# Changing a nanobody against GstB

The target is glutathione S-transferase GstB from Alphaproteobacteria.

Target sequence: MMRVWGRKSSSNVQKVLWALEELGQSYEHEIVGGIYGGKDRVEYASKTPTKLVPVLEDGDLAIWESHSILRYLARKFPDSEIGIDSNRTEAEINCWIDYNSSAFQPALIGLFWELVRTPSAQRSKANEEKNYKALIAASAIVSEQLQNKDFLLGSFSIADIALGTLMYRMRDVAPNLAGTPPLTRWYDRLLERPGYTKFVTTSYEELRAKD

Starting nanobody, numbered sequentially along its chain: EVQLVESGGGLVQAGDSLRLSCTASGRTISGDYVAWFRQAPGKEREFVSVIYVAIGSTDYADSVRGRFSISADSAKNTVYLQMNSLKPEDTAVYYCAVIDADDYYNYYRAGYFDHWGQGTQVTVSS

A model of the two together, with the target as the first chain:
Amino acid sequence: MMRVWGRKSSSNVQKVLWALEELGQSYEHEIVGGIYGGKDRVEYASKTPTKLVPVLEDGDLAIWESHSILRYLARKFPDSEIGIDSNRTEAEINCWIDYNSSAFQPALIGLFWELVRTPSAQRSKANEEKNYKALIAASAIVSEQLQNKDFLLGSFSIADIALGTLMYRMRDVAPNLAGTPPLTRWYDRLLERPGYTKFVTTSYEELRAKD
Amino acid sequence: EVQLVESGGGLVQAGDSLRLSCTASGRTISGDYVAWFRQAPGKEREFVSVIYVAIGSTDYADSVRGRFSISADSAKNTVYLQMNSLKPEDTAVYYCAVIDADDYYNYYRAGYFDHWGQGTQVTVSS
Repeated sequence: MMRVWGRKSSSNVQKVLWALEELGQSYEHEIVGGIYGGKDRVEYASKTPTKLVPVLEDGDLAIWESHSILRYLARKFPDSEIGIDSNRTEAEINCWIDYNSSAFQPALIGLFWELVRTPSAQRSKANEEKNYKALIAASAIVSEQLQNKDFLLGSFSIADIALGTLMYRMRDVAPNLAGTPPLTRWYDRLLERPGYTKFVTTSYEELRAKD
Repeated sequence: EVQLVESGGGLVQAGDSLRLSCTASGRTISGDYVAWFRQAPGKEREFVSVIYVAIGSTDYADSVRGRFSISADSAKNTVYLQMNSLKPEDTAVYYCAVIDADDYYNYYRAGYFDHWGQGTQVTVSS
């Protein structure tokens, strides 16, 4: 039996919940983190050196880092739609997931912090502009890949889960960038996946700053 | 309801020490970055120190490094700031603030914290 630890409002947790839905896997979900607390529980704290969410338990194995969890699940179910069954597929997925970690997600999360999670009076225009510029560059690379492909690898994969999870929030904070034709077509395809609407396109109002 | 209560401020002379406390209620700080900021009259709040309570990692503003020490007692849901070799320029209202480490973006800016205490005054006379 698998168990997922983490609050539903974490985009990194959403990646894992979406992946498990795509795999049709049953799991127990324990809410921890943020306003929910619970990170000092021994059942959770003993499973991760960083005490961050998500954490996936699979029997006596505990996996931390959302992208590591995605790779684990893809290798565990190599015959699934999101499975990894070759070195070539793994290499292509890793390019996008590592790019997400190094460029796409940091730019988006930085912008999301300024425009959603920071009170208006405390926002930094300089940080907003820096993150928007970085997001222009990163989203252009993603958009070019999607010009003639339905998904990042052509077929749906954990690369789409890793980056696609961020599109819901991106459409709020950077609608002009998210609204280019390749990204719009991709987003519309993601919306057709039940796991996306169930776990990703959910309210993040608990994270919004009060003015 | 989340509350952070600072205590331990006061009037001291240059060279003296003070220990500030920040106790949380309505929230367990074990998964948080807990930071101290300070605000002198007419100035913006500035970063002083931070601890990630779960693993004990810390950072300090250059102006206090080597003089101030931050620590946590998870059982008491409390963070401490030991302030040694105090200078008149340390005079300020000291605030504690929290953010869930999963939401961490940057702890040098006050705008990135969810909850704040009311502050405790520290006055250092020459």

All structures and effects here are computed predictions, and real binding may differ.

## Trial 1

In the binder, Gly31 grazes the target's Lys39, Ala54 rests on Lys51, and Ile55 brushes Pro49. What follows from changing glycine 31 to asparagine, alanine 54 to glycine and isoleucine 55 to valine?

Predicted affinity falls sharply, and no reliable pose emerges. Trimming two side chains may remove useful packing, though Asn31 could also be responsible.

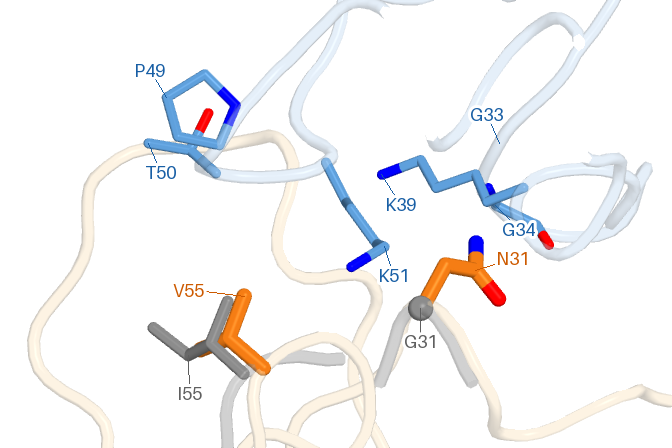
Glycine 31 to asparagine and isoleucine 55 to valine near target Lys39 and Pro49, with old side chains gray, new ones orange and target residues blue. Dashes in these pictures mark polar contacts in a single prediction; only those that persist from model to model count as bonds in the text.

## Trial 2

Ser30 skims the target's Lys39 and Asp40, while Tyr52 hydrogen-bonds to the target's Thr50 backbone. Does changing serine 30 to threonine and tyrosine 52 to threonine help?

By the model, binding is far less likely, with no dependable placement. Threonine is probably too short for Tyr52's bond, but that loss alone may not explain the result.

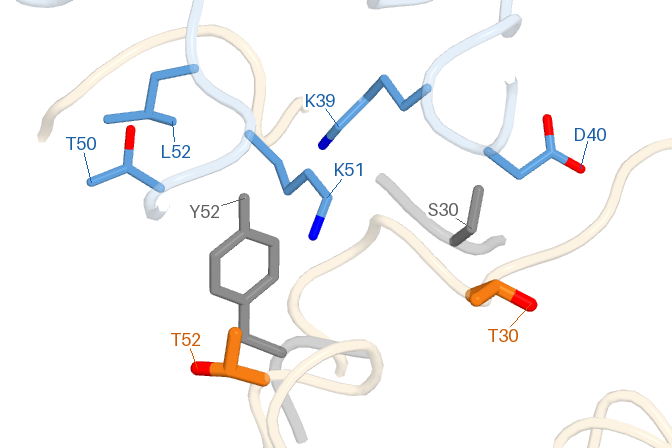
Tyrosine 52 to threonine and serine 30 to threonine, with target Lys39, Asp40 and Thr50.

## Trial 3

Tyr105 lies against the target's Gly110 and Trp113 and hydrogen-bonds to Asn131. Tyr112 lies against target Trp113 and Glu114, hydrogen-bonding to Glu114 and Asn127. What about changing tyrosine 105 to tryptophan and tyrosine 112 to phenylalanine?

The pair is predicted to destabilize the complex greatly, leaving the pose uncertain. Both hydroxyls disappear, suggesting that aromatic character alone is insufficient.

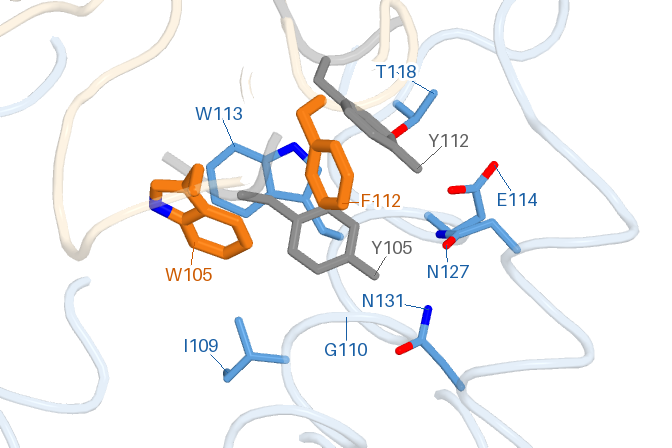
Tyrosine 105 to tryptophan and tyrosine 112 to phenylalanine, around target Trp113, Glu114 and Asn131.

## Trial 4

Neither Asn106 nor Tyr108, in the binder's CDR3 loop, keeps a steady hold on the target. Does changing asparagine 106 to aspartate and tyrosine 108 to glutamate matter?

Predicted affinity rises, and this becomes the best design so far. Neither new residue makes a lasting contact, so contacts do not explain the gain; added negative charge might suit nearby basic target residues.

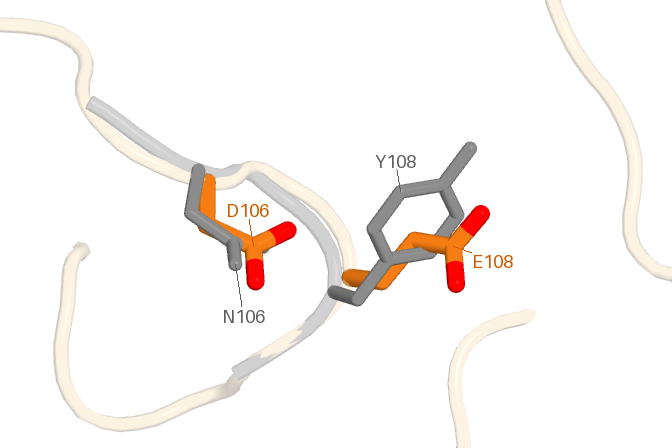
Asparagine 106 to aspartate and tyrosine 108 to glutamate, with no target residue close enough to draw.

## Trial 5

Tyr52 now hydrogen-bonds to the target's Thr50 and Lys51 backbone. Asp100 bonds to the target's Gly34 backbone and forms a salt bridge with Lys39, while Gly111 hovers near target Pro119. How do tyrosine 52 to glutamine, aspartate 100 to glutamate and glycine 111 to alanine fare?

The variant is much less likely to bind, by the model, and cannot be placed reliably. Glutamate keeps the charge, but its extra length may spoil the fit.

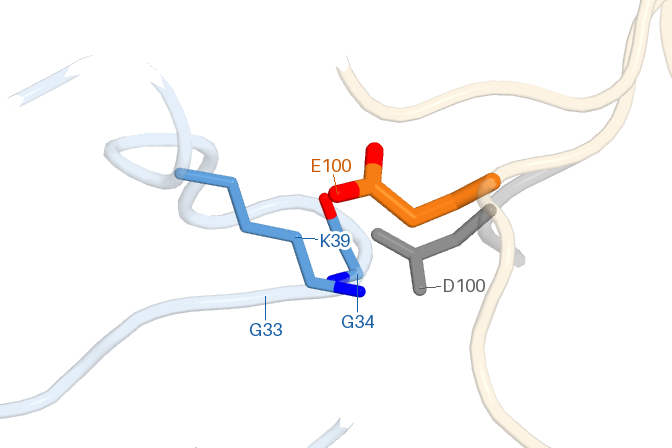
Aspartate 100 to glutamate, beside target Gly33, Gly34 and Lys39.

## Trial 6

Tyr52 and Gly111 sit as before, and Tyr107 has no lasting target contact. What if the changes are tyrosine 52 to glutamine, tyrosine 107 to proline and glycine 111 to alanine?

These are predicted to stabilize the complex, and all are kept. Gln52 gives up the backbone bonds, but Ala111's methyl settles on target Pro119. Binder Thr28, Ala54 and Tyr112 gain packing on target Asp40, Thr50 and Thr118 respectively, while some contacts with Trp113 and Glu114 vanish. Pro107 stays clear of the target and may stiffen the loop. The comparison casts suspicion on Glu100 in trial 5, although proline could instead be compensating for the shared changes.

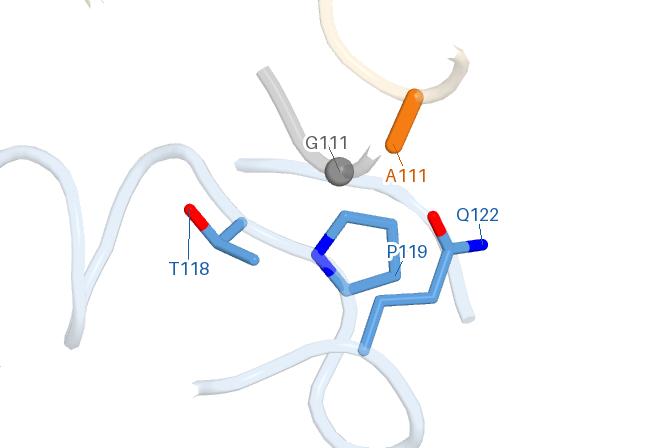
Glycine 111 to alanine, beside target Thr118, Pro119 and Gln122.

## Trial 7

Gly31 lightly touches the target's Lys39 and Lys51, and Tyr105 rests on target Gly110 and Trp113. What comes of glycine 31 to leucine and tyrosine 105 to arginine?

Predicted affinity drops steeply, with no trustworthy pose. Leucine may crowd its site, or arginine may substitute poorly for a ring on this nonpolar patch.

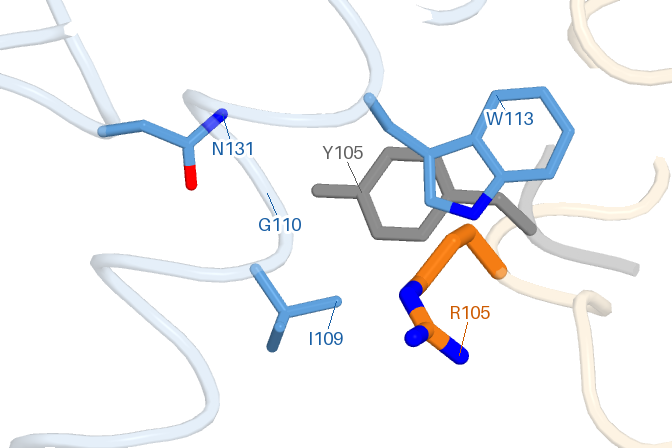
Tyrosine 105 to arginine, near target Ile109, Gly110 and Trp113.

## Trial 8

Asp100 nestles against the target's Gly33 and Gly34 and pairs with Lys39; Tyr105 still covers target Gly110 and Trp113. What do aspartate 100 to tyrosine and tyrosine 105 to phenylalanine do?

The model makes binding far less likely. Phe105 retains target Trp113, but Tyr100 only grazes Gly34 and Lys39. Binder Asp102 also loses its Lys39 salt bridge and its hold on Leu52 and the Val53 backbone. New backbone bonds to Lys39 apparently cannot replace the charge pairs.

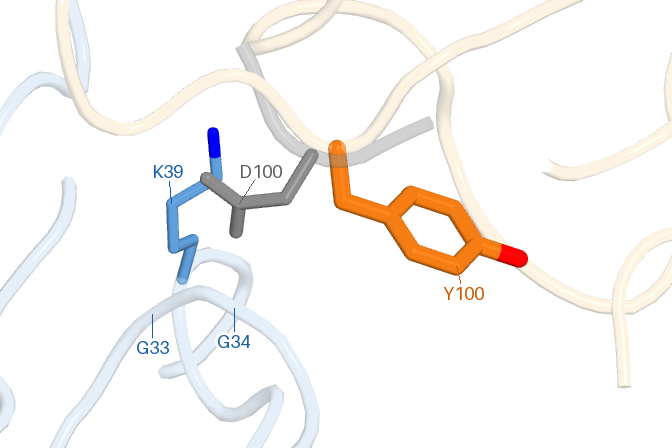
Aspartate 100 to tyrosine, beside target Gly33, Gly34 and Lys39.

## Trial 9

Ser57 has no steady target partner, and Tyr104 just reaches the target's Trp113. How does the binder respond to serine 57 to lysine and tyrosine 104 to proline?

Predicted affinity rises, making this the best design so far. Pro104 lies against target Trp113 and binder Tyr105 gains target Pro106, though Tyr112 leaves Thr118. Proline rings often pack well on aromatic faces, a plausible explanation. Lys57 makes no steady contact, but may contribute indirectly.

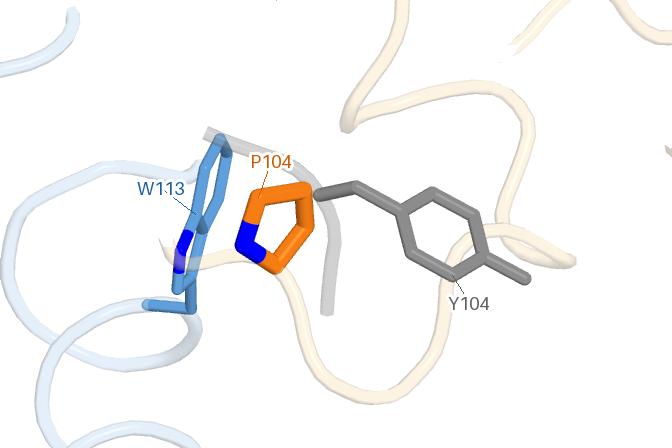
Tyrosine 104 to proline near target Trp113, with the old binder laid onto the new pose.

## Trial 10

Thr28 rests on the target's Asp40, Asp103 forms a salt bridge with target Arg7, and Asp106 has no steady partner. What results from threonine 28 to histidine, aspartate 103 to tryptophan and aspartate 106 to asparagine?

The set is predicted to destabilize the complex. His28 keeps the packing and Asn106 remains unengaged, but Trp103 trades the salt bridge for a glancing touch on target Trp113, probably a poor exchange.

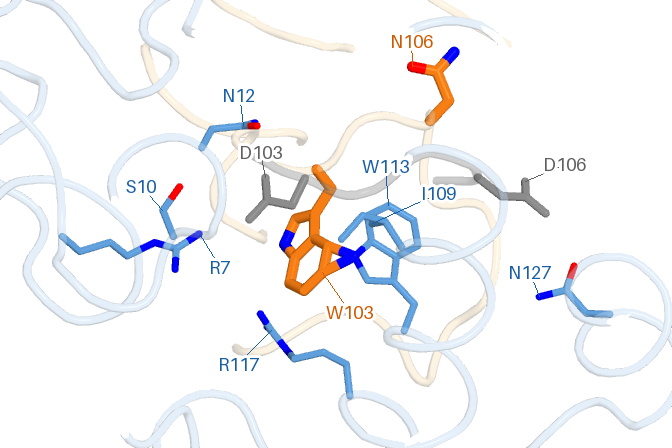
Aspartate 103 to tryptophan and aspartate 106 to asparagine, with target Arg7, Trp113 and Arg117.

## Trial 11

Asp102 pairs with the target's Lys39, rests on Leu52 and Val53, and bonds to the Val53 backbone. Tyr112 leans on target Trp113. What happens with aspartate 102 to tyrosine and tyrosine 112 to tryptophan?

Predicted affinity falls a long way. The pose shifts: Trp112 adds target Ile109, but Tyr102 merely brushes Leu52, and binder Asp103 loses target Arg7. Added packing seemingly cannot offset the lost salt bridges.

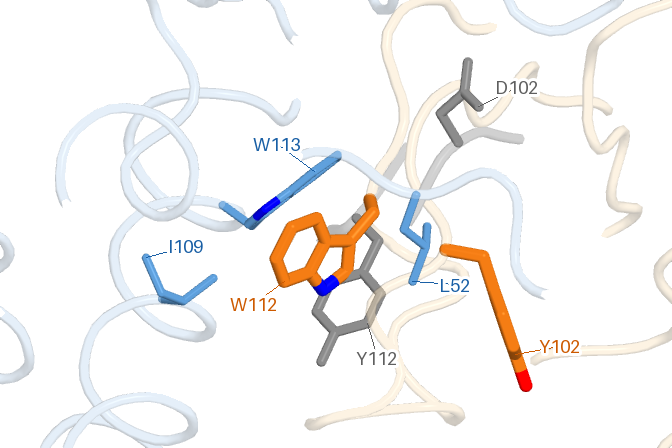
Aspartate 102 to tyrosine and tyrosine 112 to tryptophan near target Leu52, Ile109 and Trp113, with the old binder laid onto the new pose.

## Trial 12

Ile55 sits on the target's Thr50. Tyr105 now hydrogen-bonds to target Gln105 and covers Pro106 and Ile109. Where do isoleucine 55 to asparagine and tyrosine 105 to arginine lead?

By the model, binding becomes much less likely. Neither replacement holds a steady contact, suggesting that both sites prefer nonpolar surface.

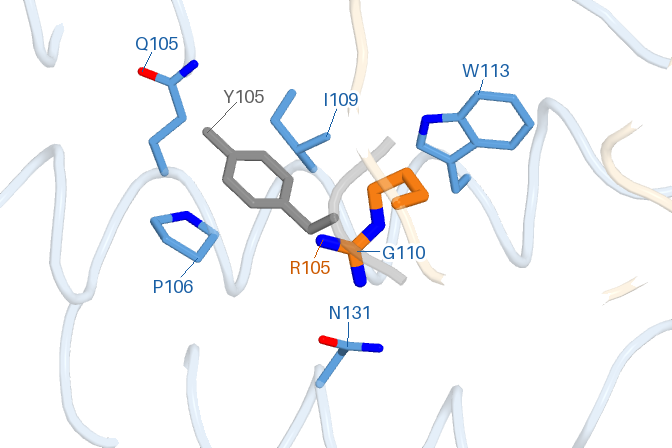
Tyrosine 105 to arginine, near target Gln105, Pro106 and Ile109.

## Trial 13

Thr28 meets the target's Asp40, Asp102 grips target Lys39, Leu52 and Val53, and Tyr112 meets target Trp113. What is the effect of threonine 28 to glycine, aspartate 102 to glutamate and tyrosine 112 to lysine?

A large destabilization is predicted. Yet Gly28's backbone bonds to Asp40, Glu102 preserves its predecessor's contacts, and Lys112 keeps Trp113 while bonding to Thr118. The cost may lie elsewhere: binder Asp103 loses target Arg7, and Tyr105 loses target Pro106.

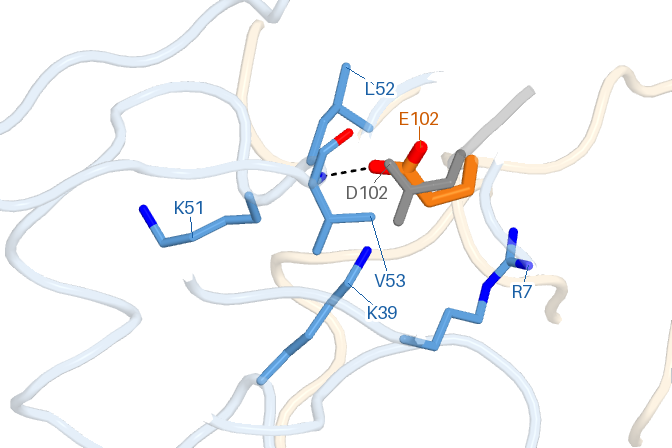
Aspartate 102 to glutamate, with target Arg7, Lys39, Leu52 and Val53.

## Trial 14

Gly31 skirts the target's Lys39 and Lys51, while Asp103 pairs with target Arg7. What about glycine 31 to glutamate and aspartate 103 to leucine?

Predicted affinity plunges, and no convincing pose remains. Leucine cannot form the salt bridge, and glutamate may not fit where glycine does.

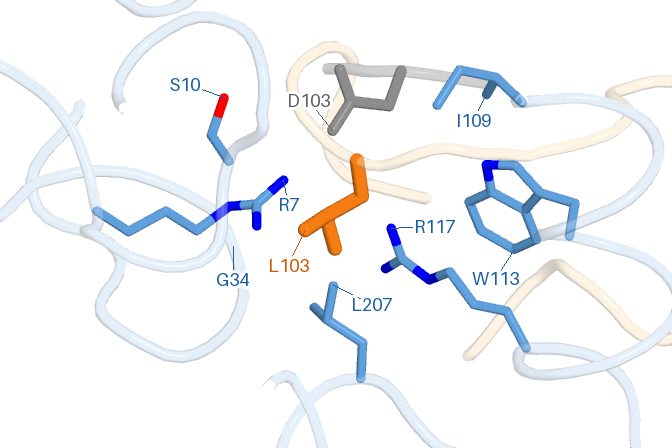
Aspartate 103 to leucine near target Arg7 and Arg117, with the variant laid onto the earlier pose.

## Trial 15

Ala54 rests on the target's Thr50 and Lys51, and Tyr105 bonds to target Gln105. Arg109 pairs with target Glu114 and bonds to the Gln122 backbone. How do alanine 54 to glutamine, tyrosine 105 to phenylalanine and arginine 109 to asparagine perform?

The model finds binding far less likely and the placement unclear. Losing the hydroxyl, losing arginine's charge and reach, or crowding position 54 could each contribute.

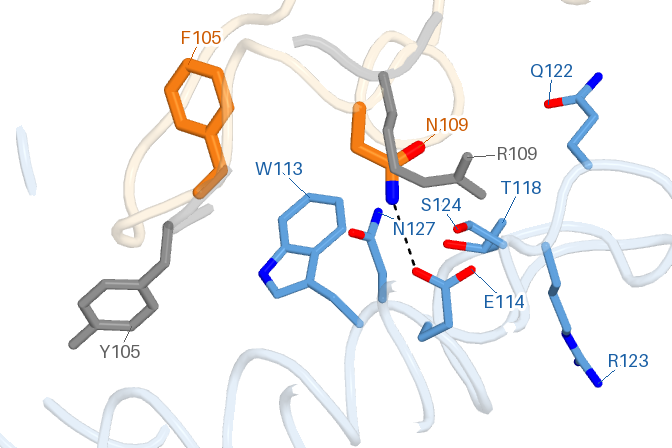
Arginine 109 to asparagine and tyrosine 105 to phenylalanine, with target Trp113, Glu114 and Gln122.

## Trial 16

Gly31 borders the target's Lys39 and Lys51, while Asp100 and Asp103 pair with target Lys39 and Arg7 respectively. What follows from glycine 31 to lysine, aspartate 100 to asparagine and aspartate 103 to proline?

These are predicted to destabilize the complex severely, with no reliable pose. Removing two acids and adding a base probably clashes with this positive patch.

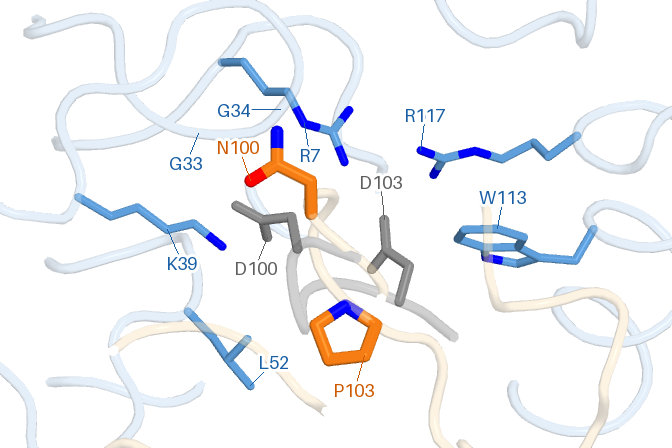
Aspartate 103 to proline and aspartate 100 to asparagine, with target Arg7, Gly34 and Lys39.

## What GstB wants from a binder

The best design comes from trial 9 and carries Gln52, Lys57, Pro104, Asp106, Pro107, Glu108 and Ala111. By the model, it is far more likely to bind than the start, and its predicted interface is confident.

Final sequence: EVQLVESGGGLVQAGDSLRLSCTASGRTISGDYVAWFRQAPGKEREFVSVIQVAIGKTDYADSVRGRFSISADSAKNTVYLQMNSLKPEDTAVYYCAVIDADDPYDPERAAYFDHWGQGTQVTVSS

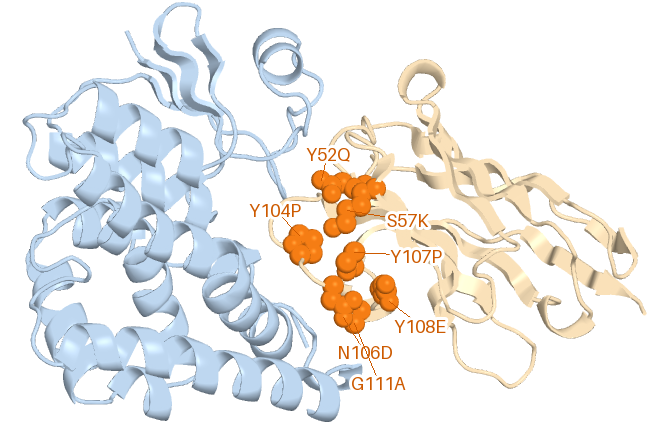
The final complex, with the target pale blue, the binder pale orange and changed side chains as orange spheres.

The predictions favor short acids at binder positions 100, 102 and 103, facing the target's Lys39, Arg7 and the backbone of Gly34 and Val53, with binder Arg109 answering target Glu114. They also favor rings along the target's helix: binder Pro104 and Tyr112 on Trp113, and Tyr105 on Pro106 and Ile109, its hydroxyl available to Gln105. Binder Thr28, Ala54, Ile55 and Ala111 add modest packing on target Asp40, Thr50, Lys51 and Gln122.

Since changes always come in groups, individual preferences remain inferences. The predictions favor varying positions with little target contact, and argue against enlarging the binder's Gly31, replacing its Tyr105 or Tyr112, or trading its salt bridges for bulk.